Side chains at the interface between a nanobody and an LEA-2 domain

The starting design was a 113-residue nanobody directed at a late embryogenesis abundant protein LEA-2 subgroup domain-containing protein from Wenzhouxiangellaceae. The structures described here were modeled, and every effect on binding is a prediction drawn from them, not a measurement.

Target sequence: MCAGLVACGGGPRQVRGELPLVMLETLSLDGEGVVLQLAVRNINDTRLQINRVNVELRLDSAAAASLNSVPVDVQIPPRGRDMLHFEAMLEPRAVELLAALENNDRNSVGWQIEITFDPDRGRQRSEGSGFLHPVPGQPGRFR

Starting nanobody: DVQLQASGGGSVQAGGSLRLSCVASQNVSSFVLVGWYRQVPGSQRERVALILGTVPIYAGSVEGRFTISRDNAKNSIYLQMNNLKPEDSAVYYCRALDGGFYWGQGTQVTVSS

Predicted complex (target, then binder):
Amino acid sequence: MCAGLVACGGGPRQVRGELPLVMLETLSLDGEGVVLQLAVRNINDTRLQINRVNVELRLDSAAAASLNSVPVDVQIPPRGRDMLHFEAMLEPRAVELLAALENNDRNSVGWQIEITFDPDRGRQRSEGSGFLHPVPGQPGRFR
Amino acid sequence: DVQLQASGGGSVQAGGSLRLSCVASQNVSSFVLVGWYRQVPGSQRERVALILGTVPIYAGSVEGRFTISRDNAKNSIYLQMNNLKPEDSAVYYCRALDGGFYWGQGTQVTVSS
């Protein structure tokens, strides 16, 4: 039984109803790195303005890519969603994991993402996780 | 510590062919990623073709015309370029991943009308 007369939680306190939900929709090898498509869902009844973000991607808990204070400049309507696109450089270990997926040495690779919205003005951070699989017939694409 | 040495560039008329070669200082069979990139002055390097593990991946602009391959016996990575167009003119660079990313020196390809 929790003592102390405050709300008892098992993990970090998540008190803001404005925190959007995030999902990695696709990961594609392109250029000198990767293109990430992130779905961001505004779960509030007010418009969400996002100007800049930090993005950290992990694959199988290993650091895979990071972006620091990149511009996005998007408004998401109340209860709406939008797709954000990012180009990033992959760490060598991430490329090894994606190669293992493409070669059918593995069936899936876990992904974890943290996105910090407008890092200059406080720390609104969302987290998401899931699993990547190769897209049949589309080499270098994963969802 | 991987050293990559690209060669095989040159001048050719549109519709012609060239084969680029990249010889590695280490066994190419261990490379998780090998590839070819190209750069025109004033632009960023762009991906032309990669082998990720064993799977080739091509830029749309070259698919069907270019073929990337790996020859472990010759410790080499190749780019066969057919039906060349003036817009294929660029400096071509090979790349490899073996614990870290490595670049070769460039080789110039010039395609005239």
């Amino acid at each position: 039984m929790c003592a102390g007369l405050v709300a008892c939680g098992g993990g970090p306190r998540q008190v803001r109803g404005e925190l959007p939900l995030v999902m990695l929709e696709t990961l594609s090898l392109d250029g000198e790195g990767v293109v990430l498509q992130l779905a961001v869902r505004n779960i509030n009844d007010t418009r969400l303005q996002i100007n800049r973000v930090n993005v950290e991607l992990r694959l199988d808990s290993a650091a895979a890519a990071s972006l620091n204070s990149v511009p996005v400049d998007v408004q998401i309507p109340p209860r709406g969603r939008d797709m954000l696109h990012f180009e990033a450089m992959l760490e060598p270990r991430a490329v090894e994991l994606l190669a293992a997926l493409e070669n059918n040495d593995r069936n899936s690779v876990g992904w974890q993402i943290e996105i910090t919205f407008d890092p200059d003005r406080g720390r609104q951070r969302s987290e998401g996780s899931g699993f990547l699989h190769p897209v049949p017939g589309q080499p270098g694409r994963f969802r | 510590d991987v050293q990559l040495q690209a060669s095989g560039g040159g001048s050719v008329q549109a519709g012609g062919s060239l084969r680029l070669s990249c010889v590695a200082s280490q066994n190419v069979s261990s490379f998780v990623l090998v590839g070819w990139y190209r750069q025109v002055p004033g632009s960023q390097r762009e991906r032309v073709a990669l082998i990720l593990g064993t799977v080739p991946i091509y830029a749309g602009s070259v698919e069907g015309r270019f073929t990337i391959s790996r020859d472990n016996a010759k410790n080499s990575i190749y780019l066969q370029m057919n039906n060349l167009k003036p817009e294929d003119s660029a400096v071509y660079y090979c790349r490899a991943l073996d614990g870290g990313f490595y670049w070769g020196q460039g080789t110039q390809v010039t395609v005239s009308s």

Residues are numbered sequentially along each chain, not by an antibody convention. The nanobody lay along a target helix, with V32 and L33 of CDR1 and L97 and F101 of CDR3 against the stretch spanning target P92 to E96. In CDR2, L52 and T54 met the far end of that helix, while V55 and I57 reached a target loop at P139. From the framework, Y37 and W103 rested on target E32, and R47 formed a salt bridge with target D30.

The first mutant combined V to I at position 32 with L to V at position 97. The old valine touched target E96, and the leucine touched target P92 and V95. Predicted binding was stronger than that of the starting design, and both replacements were carried forward. I32 also reached target V95, V97 kept the leucine's partners, and the nanobody's R45 and R95 gained contacts with target E32. A shorter side chain at 97 may have let the surfaces settle together, although neither replacement was tested alone here.

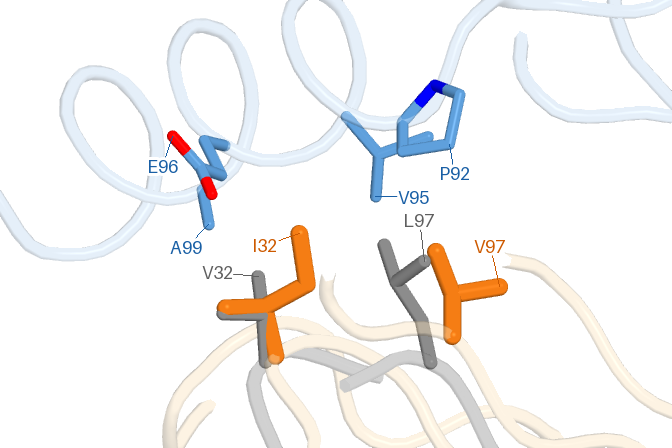
V to I at position 32 and L to V at position 97 near target P92, V95 and E96, with old side chains gray, new ones orange and target residues blue. The close-ups each come from a single predicted structure, whose polar contacts are dashed; the discussion ignores those that don't recur across predictions.

Next came T to R at position 54, where the threonine hydrogen-bonded to target N103. The modeled interaction was reinforced, and this became the best design so far. R54 kept a hydrogen bond through its own backbone, bonded to the backbone of N103, lay against that residue and formed a salt bridge with target D105. Its length and positive charge probably suited this polar, acidic edge of the site.

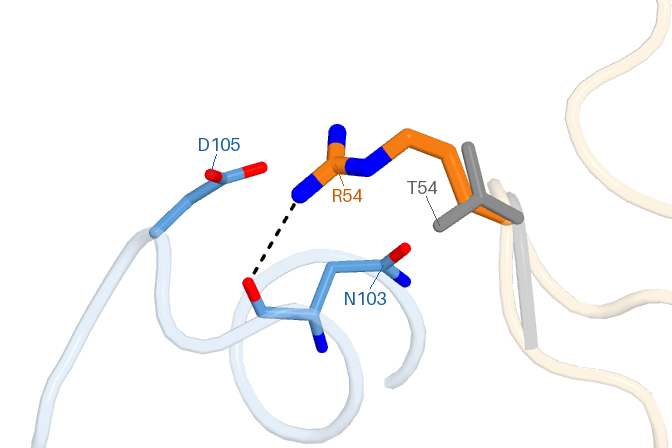
T to R at position 54 beside target N103 and D105.

The replacement I to Y at position 57 altered a side chain resting on the target loop at P139 and G140. Predicted affinity fell sharply, and the isoleucine stayed. The mutant could not be placed reliably on the target, perhaps because a large, rigid ring did not fit where the aliphatic side chain had.

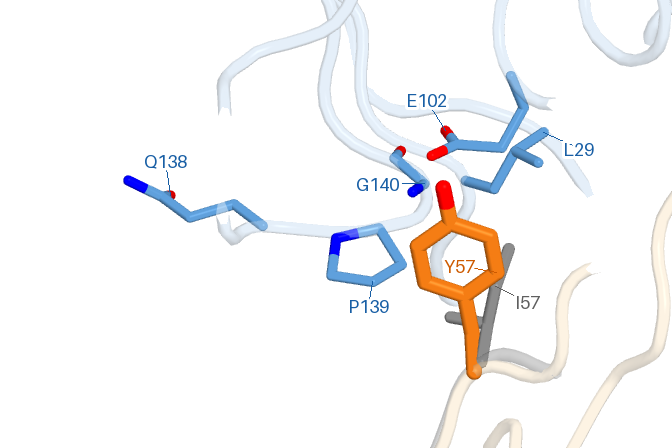
I to Y at position 57, overlaid on the earlier pose, near target E102, P139 and G140.

Another mutant paired L to V at position 52 with D to S at position 98. L52 nestled among target L29, L98, A99 and E102, with a backbone hydrogen bond to target N103, whereas D98 in CDR3 only grazed target P92 and E96. With these in place, the target was predicted to be engaged far worse than by the best design so far. No dependable pose emerged. Valine may have been too short for the largely nonpolar patch, though the serine could have contributed.

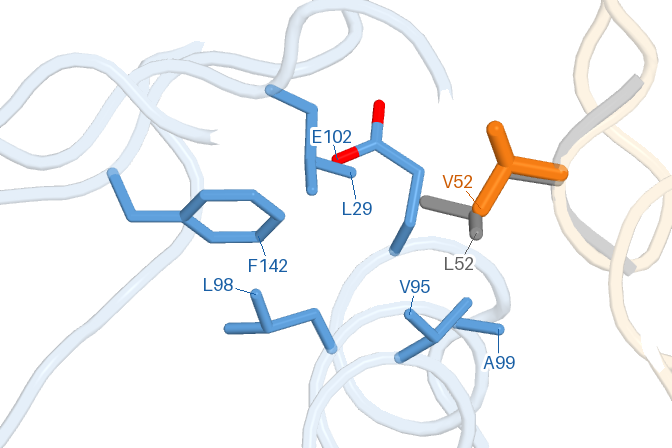
L to V at position 52 among target L29, L98, A99 and E102.

The same leucine was changed by L to Y at position 52, together with G to T at position 99, a CDR3 residue that brushed target P92. The computed verdict was a large loss, with no convincing placement. Tyrosine might have crowded the patch that leucine fitted, or the loop might have needed the flexibility of glycine.

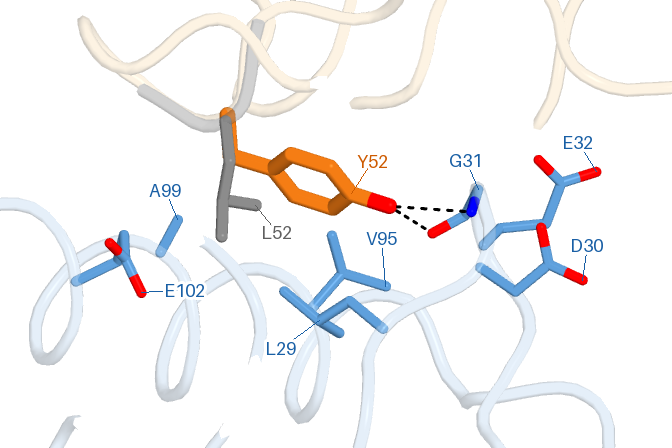
L to Y at position 52 near target L29, V95, A99 and E102.

The replacement I to V at position 32 restored the original residue where isoleucine touched target V95, E96 and A99. Predicted binding was on par with that of the best design so far, which kept I32. Valine still met V95 and E96 but missed A99, and the nanobody's I57 lost touch with target G140. The extra methyl group seemed dispensable, suggesting that the earlier gain owed more to V97.

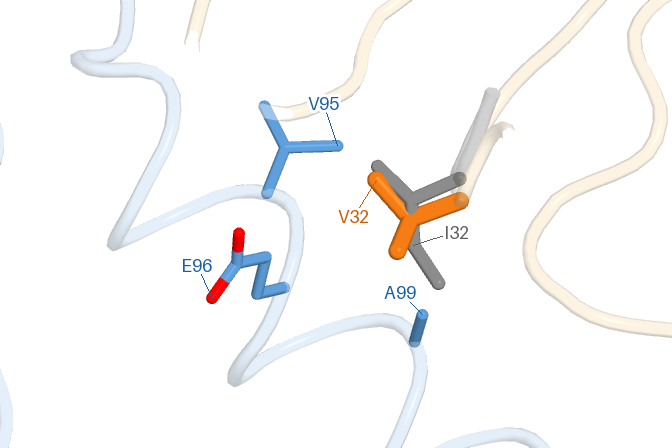
I to V at position 32 beside target V95, E96 and A99.

One mutant carried R to S at position 54, P to I at position 56 and G to D at position 100. R54 engaged target N103 and D105, while P56 and G100 lay at the margins of target P139 and P92, respectively. The modeled interaction was severely undermined, leaving no trustworthy pose. Serine lacked the reach of arginine, and removing proline may have loosened CDR2, but these effects could not be separated.

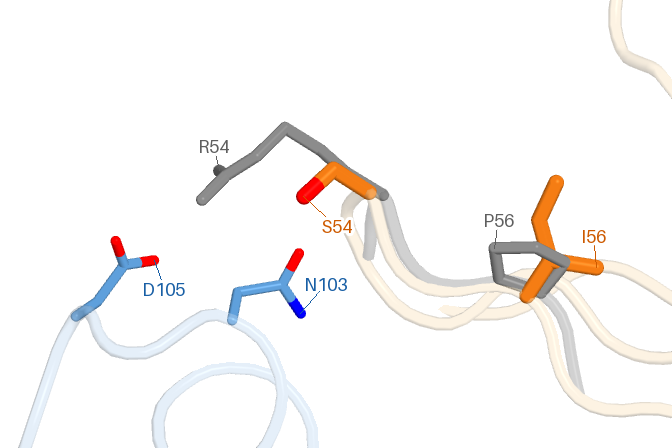
R to S at position 54 and P to I at position 56, overlaid on the earlier pose, with target N103 and D105.

In CDR1, S to D at position 30 changed a residue that had no lasting contact with the target. Predicted affinity was maintained, and the replacement was not adopted. The aspartate found no partner either, so its charge presumably lay too far away to matter.

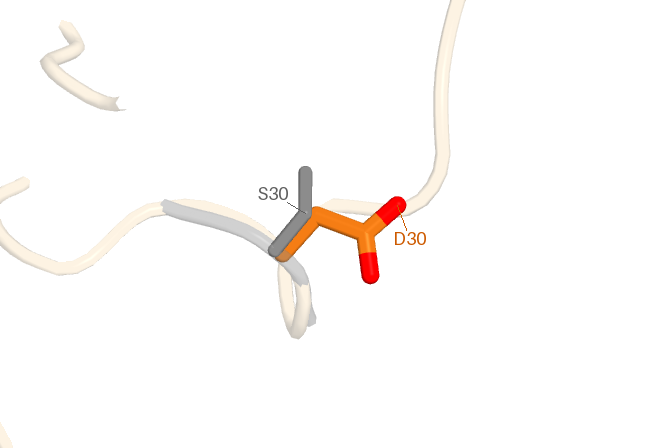
S to D at position 30, with no target residue near enough to be shown.

A further mutant joined R to Y at position 54, I to A at position 57 and G to D at position 99. The old residues respectively bonded to target N103 and D105, rested on target P139 and G140, and skimmed target P92. The target was predicted to be engaged far worse, and the model settled on no clear arrangement. Tyrosine could not supply a salt bridge and alanine offered less nonpolar surface, though any of the replacements might have been responsible.

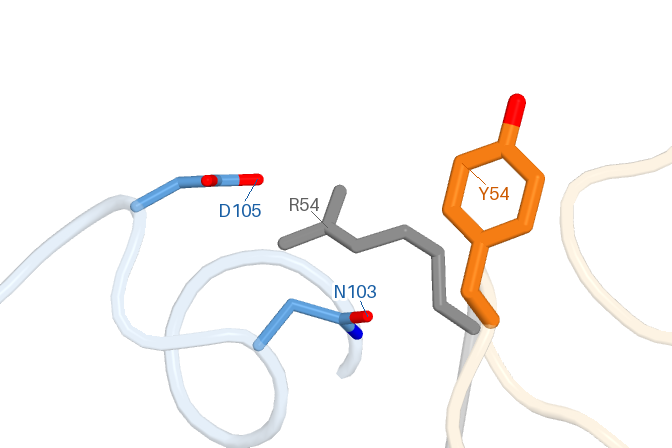
R to Y at position 54, overlaid on the earlier pose, beside target N103 and D105.

The replacement G to D at position 100 was then made alone, at the glycine bordering target P92. The computed verdict was neutral, and the glycine was retained. Aspartate made equally slight contact with P92. This tolerance suggested that the earlier loss in a mutant containing D100 had come from its changes at 54 or 56.

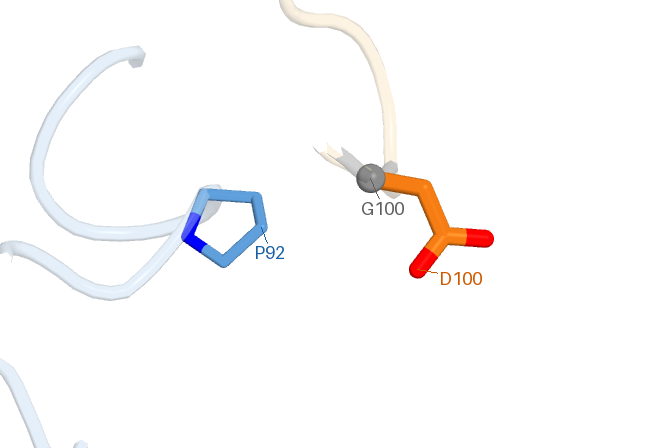
G to D at position 100 near target P92.

The next mutant had V to S at position 55, R to Y at position 95 and F to H at position 101. V55 lay against target E102 and N103, R95 hydrogen-bonded to the backbone of target E32, and F101 covered target L90, E91 and P92. Predicted binding matched that of the best design so far, which remained unchanged. S55 hydrogen-bonded to target N103, Y95 scarcely reached target M89, and H101 leaned on M89 while bonding to the backbone of target L90. The new polar contacts may have offset those given up.

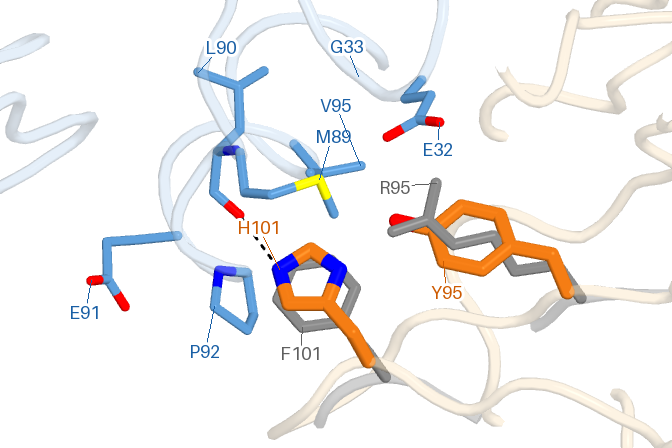
F to H at position 101 and R to Y at position 95 near target E32, M89, L90 and P92.

In CDR2, R to P at position 54 accompanied V to E at position 55, changing residues that together contacted target E102, N103 and D105. The modeled interaction was greatly weakened, and no reliable complex formed. Proline has no backbone amide hydrogen to donate and constrains the loop, while glutamate would bring negative charge close to target E102. Either could have been costly.

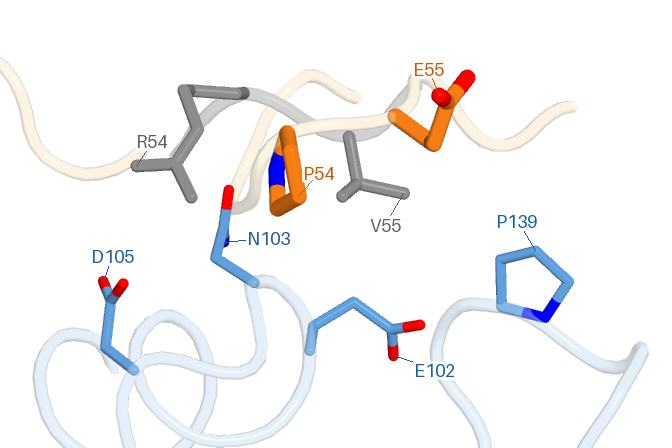
R to P at position 54 and V to E at position 55, overlaid on the earlier pose, near target E102, N103 and D105.

A CDR3 mutant combined V to W at position 97, D to W at position 98 and F to M at position 101. V97 sat on target P92 and V95, D98 grazed target P92 and E96, and F101 spanned target L90 to P92. Predicted affinity decreased steeply. Neither tryptophan kept a stable contact, and M101 only brushed target E32. The nanobody's R95 traded its backbone bond to E32 for a salt bridge, while R47 and I57 lost contacts with target L29 and G140, respectively. The added bulk may have pushed CDR3 off the helix.

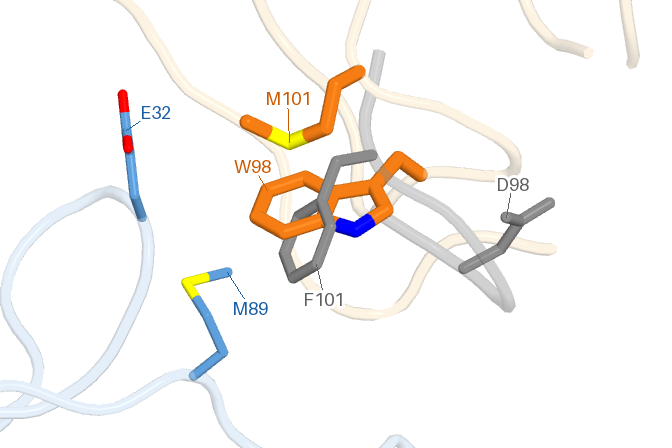
F to M at position 101 and D to W at position 98, with the old nanobody overlaid on the new pose, near target E32 and M89.

Another combination was I to V at position 32, V to A at position 55 and D to K at position 98. I32 touched target V95, E96 and A99, V55 touched target E102 and N103, and D98 lay at the fringe of target P92 and E96. The target was predicted to be engaged better, and all three replacements entered the best design so far. V32 kept V95 and E96, A55 met target E102 and P139, and K98 had no persistent partner. The nanobody's L52 gained target F142, R47 gained target G31, and R95 packed against target E32. Lost were the backbone bond from L52 to target N103, the salt bridge from R54 to target D105, and the contact of I57 with target G140.

Since V32 alone had been neutral, the gain more likely involved A55 or K98. Alanine may have let CDR2 reseat, and lysine may have suited the acidic surroundings, but the contacts did not settle the question.

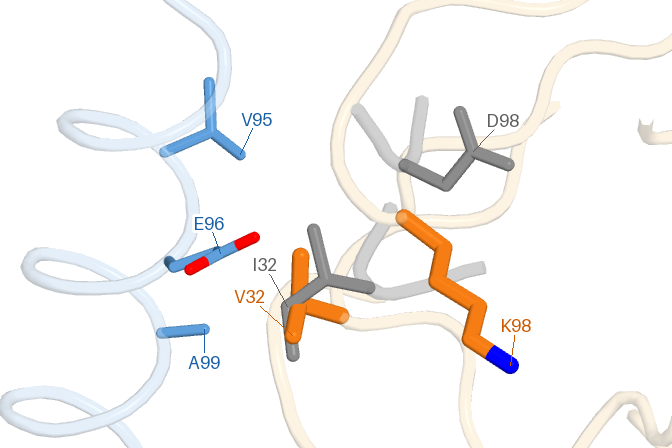
I to V at position 32 and D to K at position 98 near target V95, E96 and A99.

The following mutant paired L to E at position 33 with P to V at position 56. L33 rested on target V95, and P56 just reached target P139. The computed verdict was a loss. Both new residues kept those partners and the nanobody's R47 packed on target L29, but V32 lost target V95 and L52 lost target L29 and F142. A carboxylate against a nonpolar valine was a plausible cause, as was a less rigid CDR2.

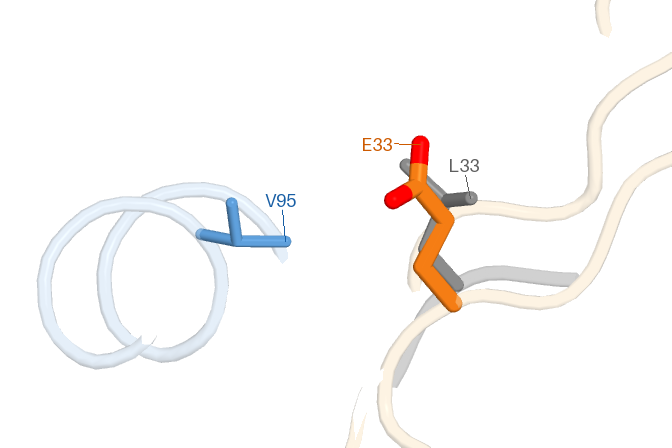
L to E at position 33 beside target V95.

Then came L to M at position 52, P to L at position 56 and V to K at position 97. L52 contacted target L29, L98, A99, E102 and F142, P56 skirted target P139, and V97 lay on target P92 and V95. Predicted binding was far weaker than that of the best design so far, with no credible pose. Lysine put a charge on a nonpolar surface, and the other replacements may have disturbed CDR2, so no single cause stood out.

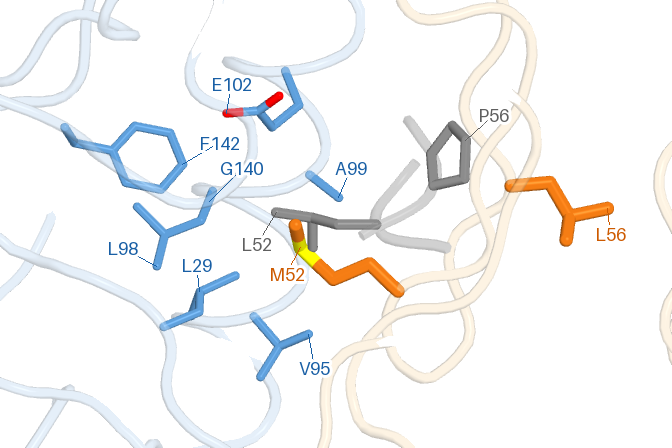
L to M at position 52 and P to L at position 56 near target L29, L98, E102 and F142.

The replacement L to V at position 52, in that same patch, was combined with F to Y at position 101, whose ring covered target L90, E91, P92 and V95. The modeled interaction was badly undermined, and the placement was uncertain. Every mutant lacking L52 had fared this way, which pointed to a need for leucine's shape, although each carried other replacements too.

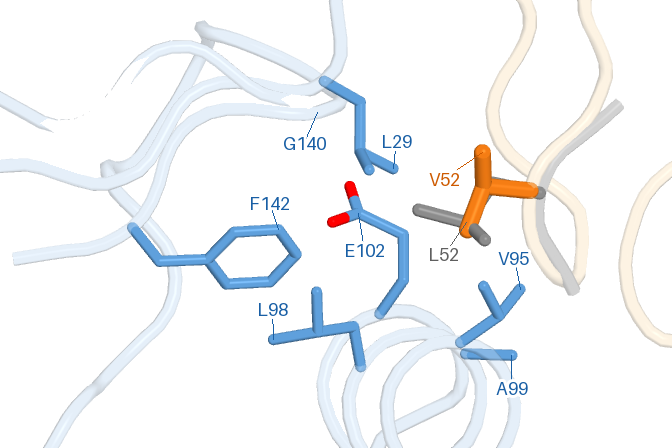
L to V at position 52 among target L29, L98, A99 and F142.

The replacement G to L at position 53 added a side chain where CDR2 lightly touched target A99 and N103. Predicted affinity dropped sharply, and no well-defined pose remained. Glycine probably allowed a close approach to the helix, or a backbone turn, that leucine could not.

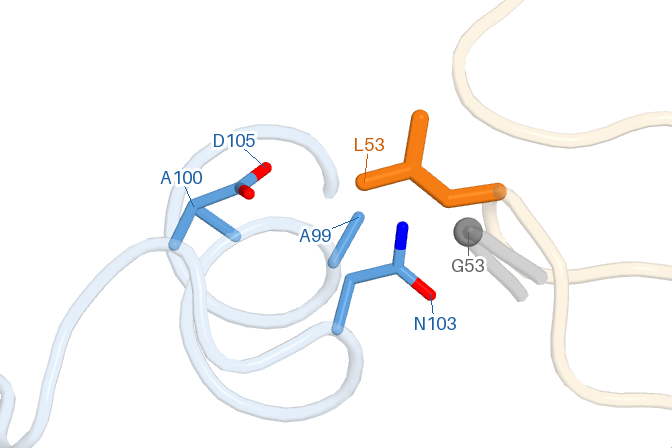
G to L at position 53 near target A99, A100 and N103.

The best design overall differed from the start by T to R at position 54, V to A at position 55, L to V at position 97 and D to K at position 98. Its predicted binding was far better than that of the starting design, and its interface was modeled with confidence.

Final nanobody: DVQLQASGGGSVQAGGSLRLSCVASQNVSSFVLVGWYRQVPGSQRERVALILGRAPIYAGSVEGRFTISRDNAKNSIYLQMNNLKPEDSAVYYCRAVKGGFYWGQGTQVTVSS

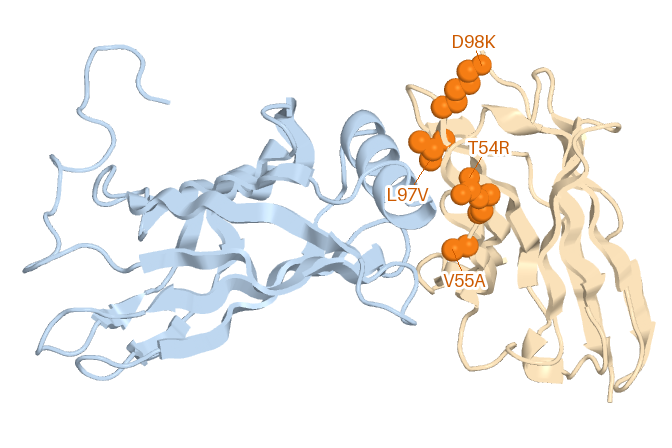
The final complex, with the target pale blue, the nanobody pale orange and the side chains that differ from the start as orange spheres.

The predictions favored compact nonpolar side chains along the target helix: nanobody L52 in the patch around target L29, L98, A99 and F142, and valine or isoleucine at 32, L33 and V97 around target V95. In CDR2 they favored glycine at 53, arginine at 54 against target N103, a small residue at 55 and isoleucine at 57 on target P139. The nanobody's F101 covered target P92, while Y37, R45, R95 and W103 gathered around target E32, although 95 and 101 tolerated change in one combination. Lysine at 98 belonged to the best combination, and positions 30 and 100 accepted aspartate without benefit.

The clearest things to avoid, each tested alone, were bulky side chains such as leucine at 53 and tyrosine at 57. Less certainly, because they came in combinations, the predictions disfavored replacing L52, R54, P56 or G99, placing charge at 33 or 97, and crowding CDR3 with tryptophans.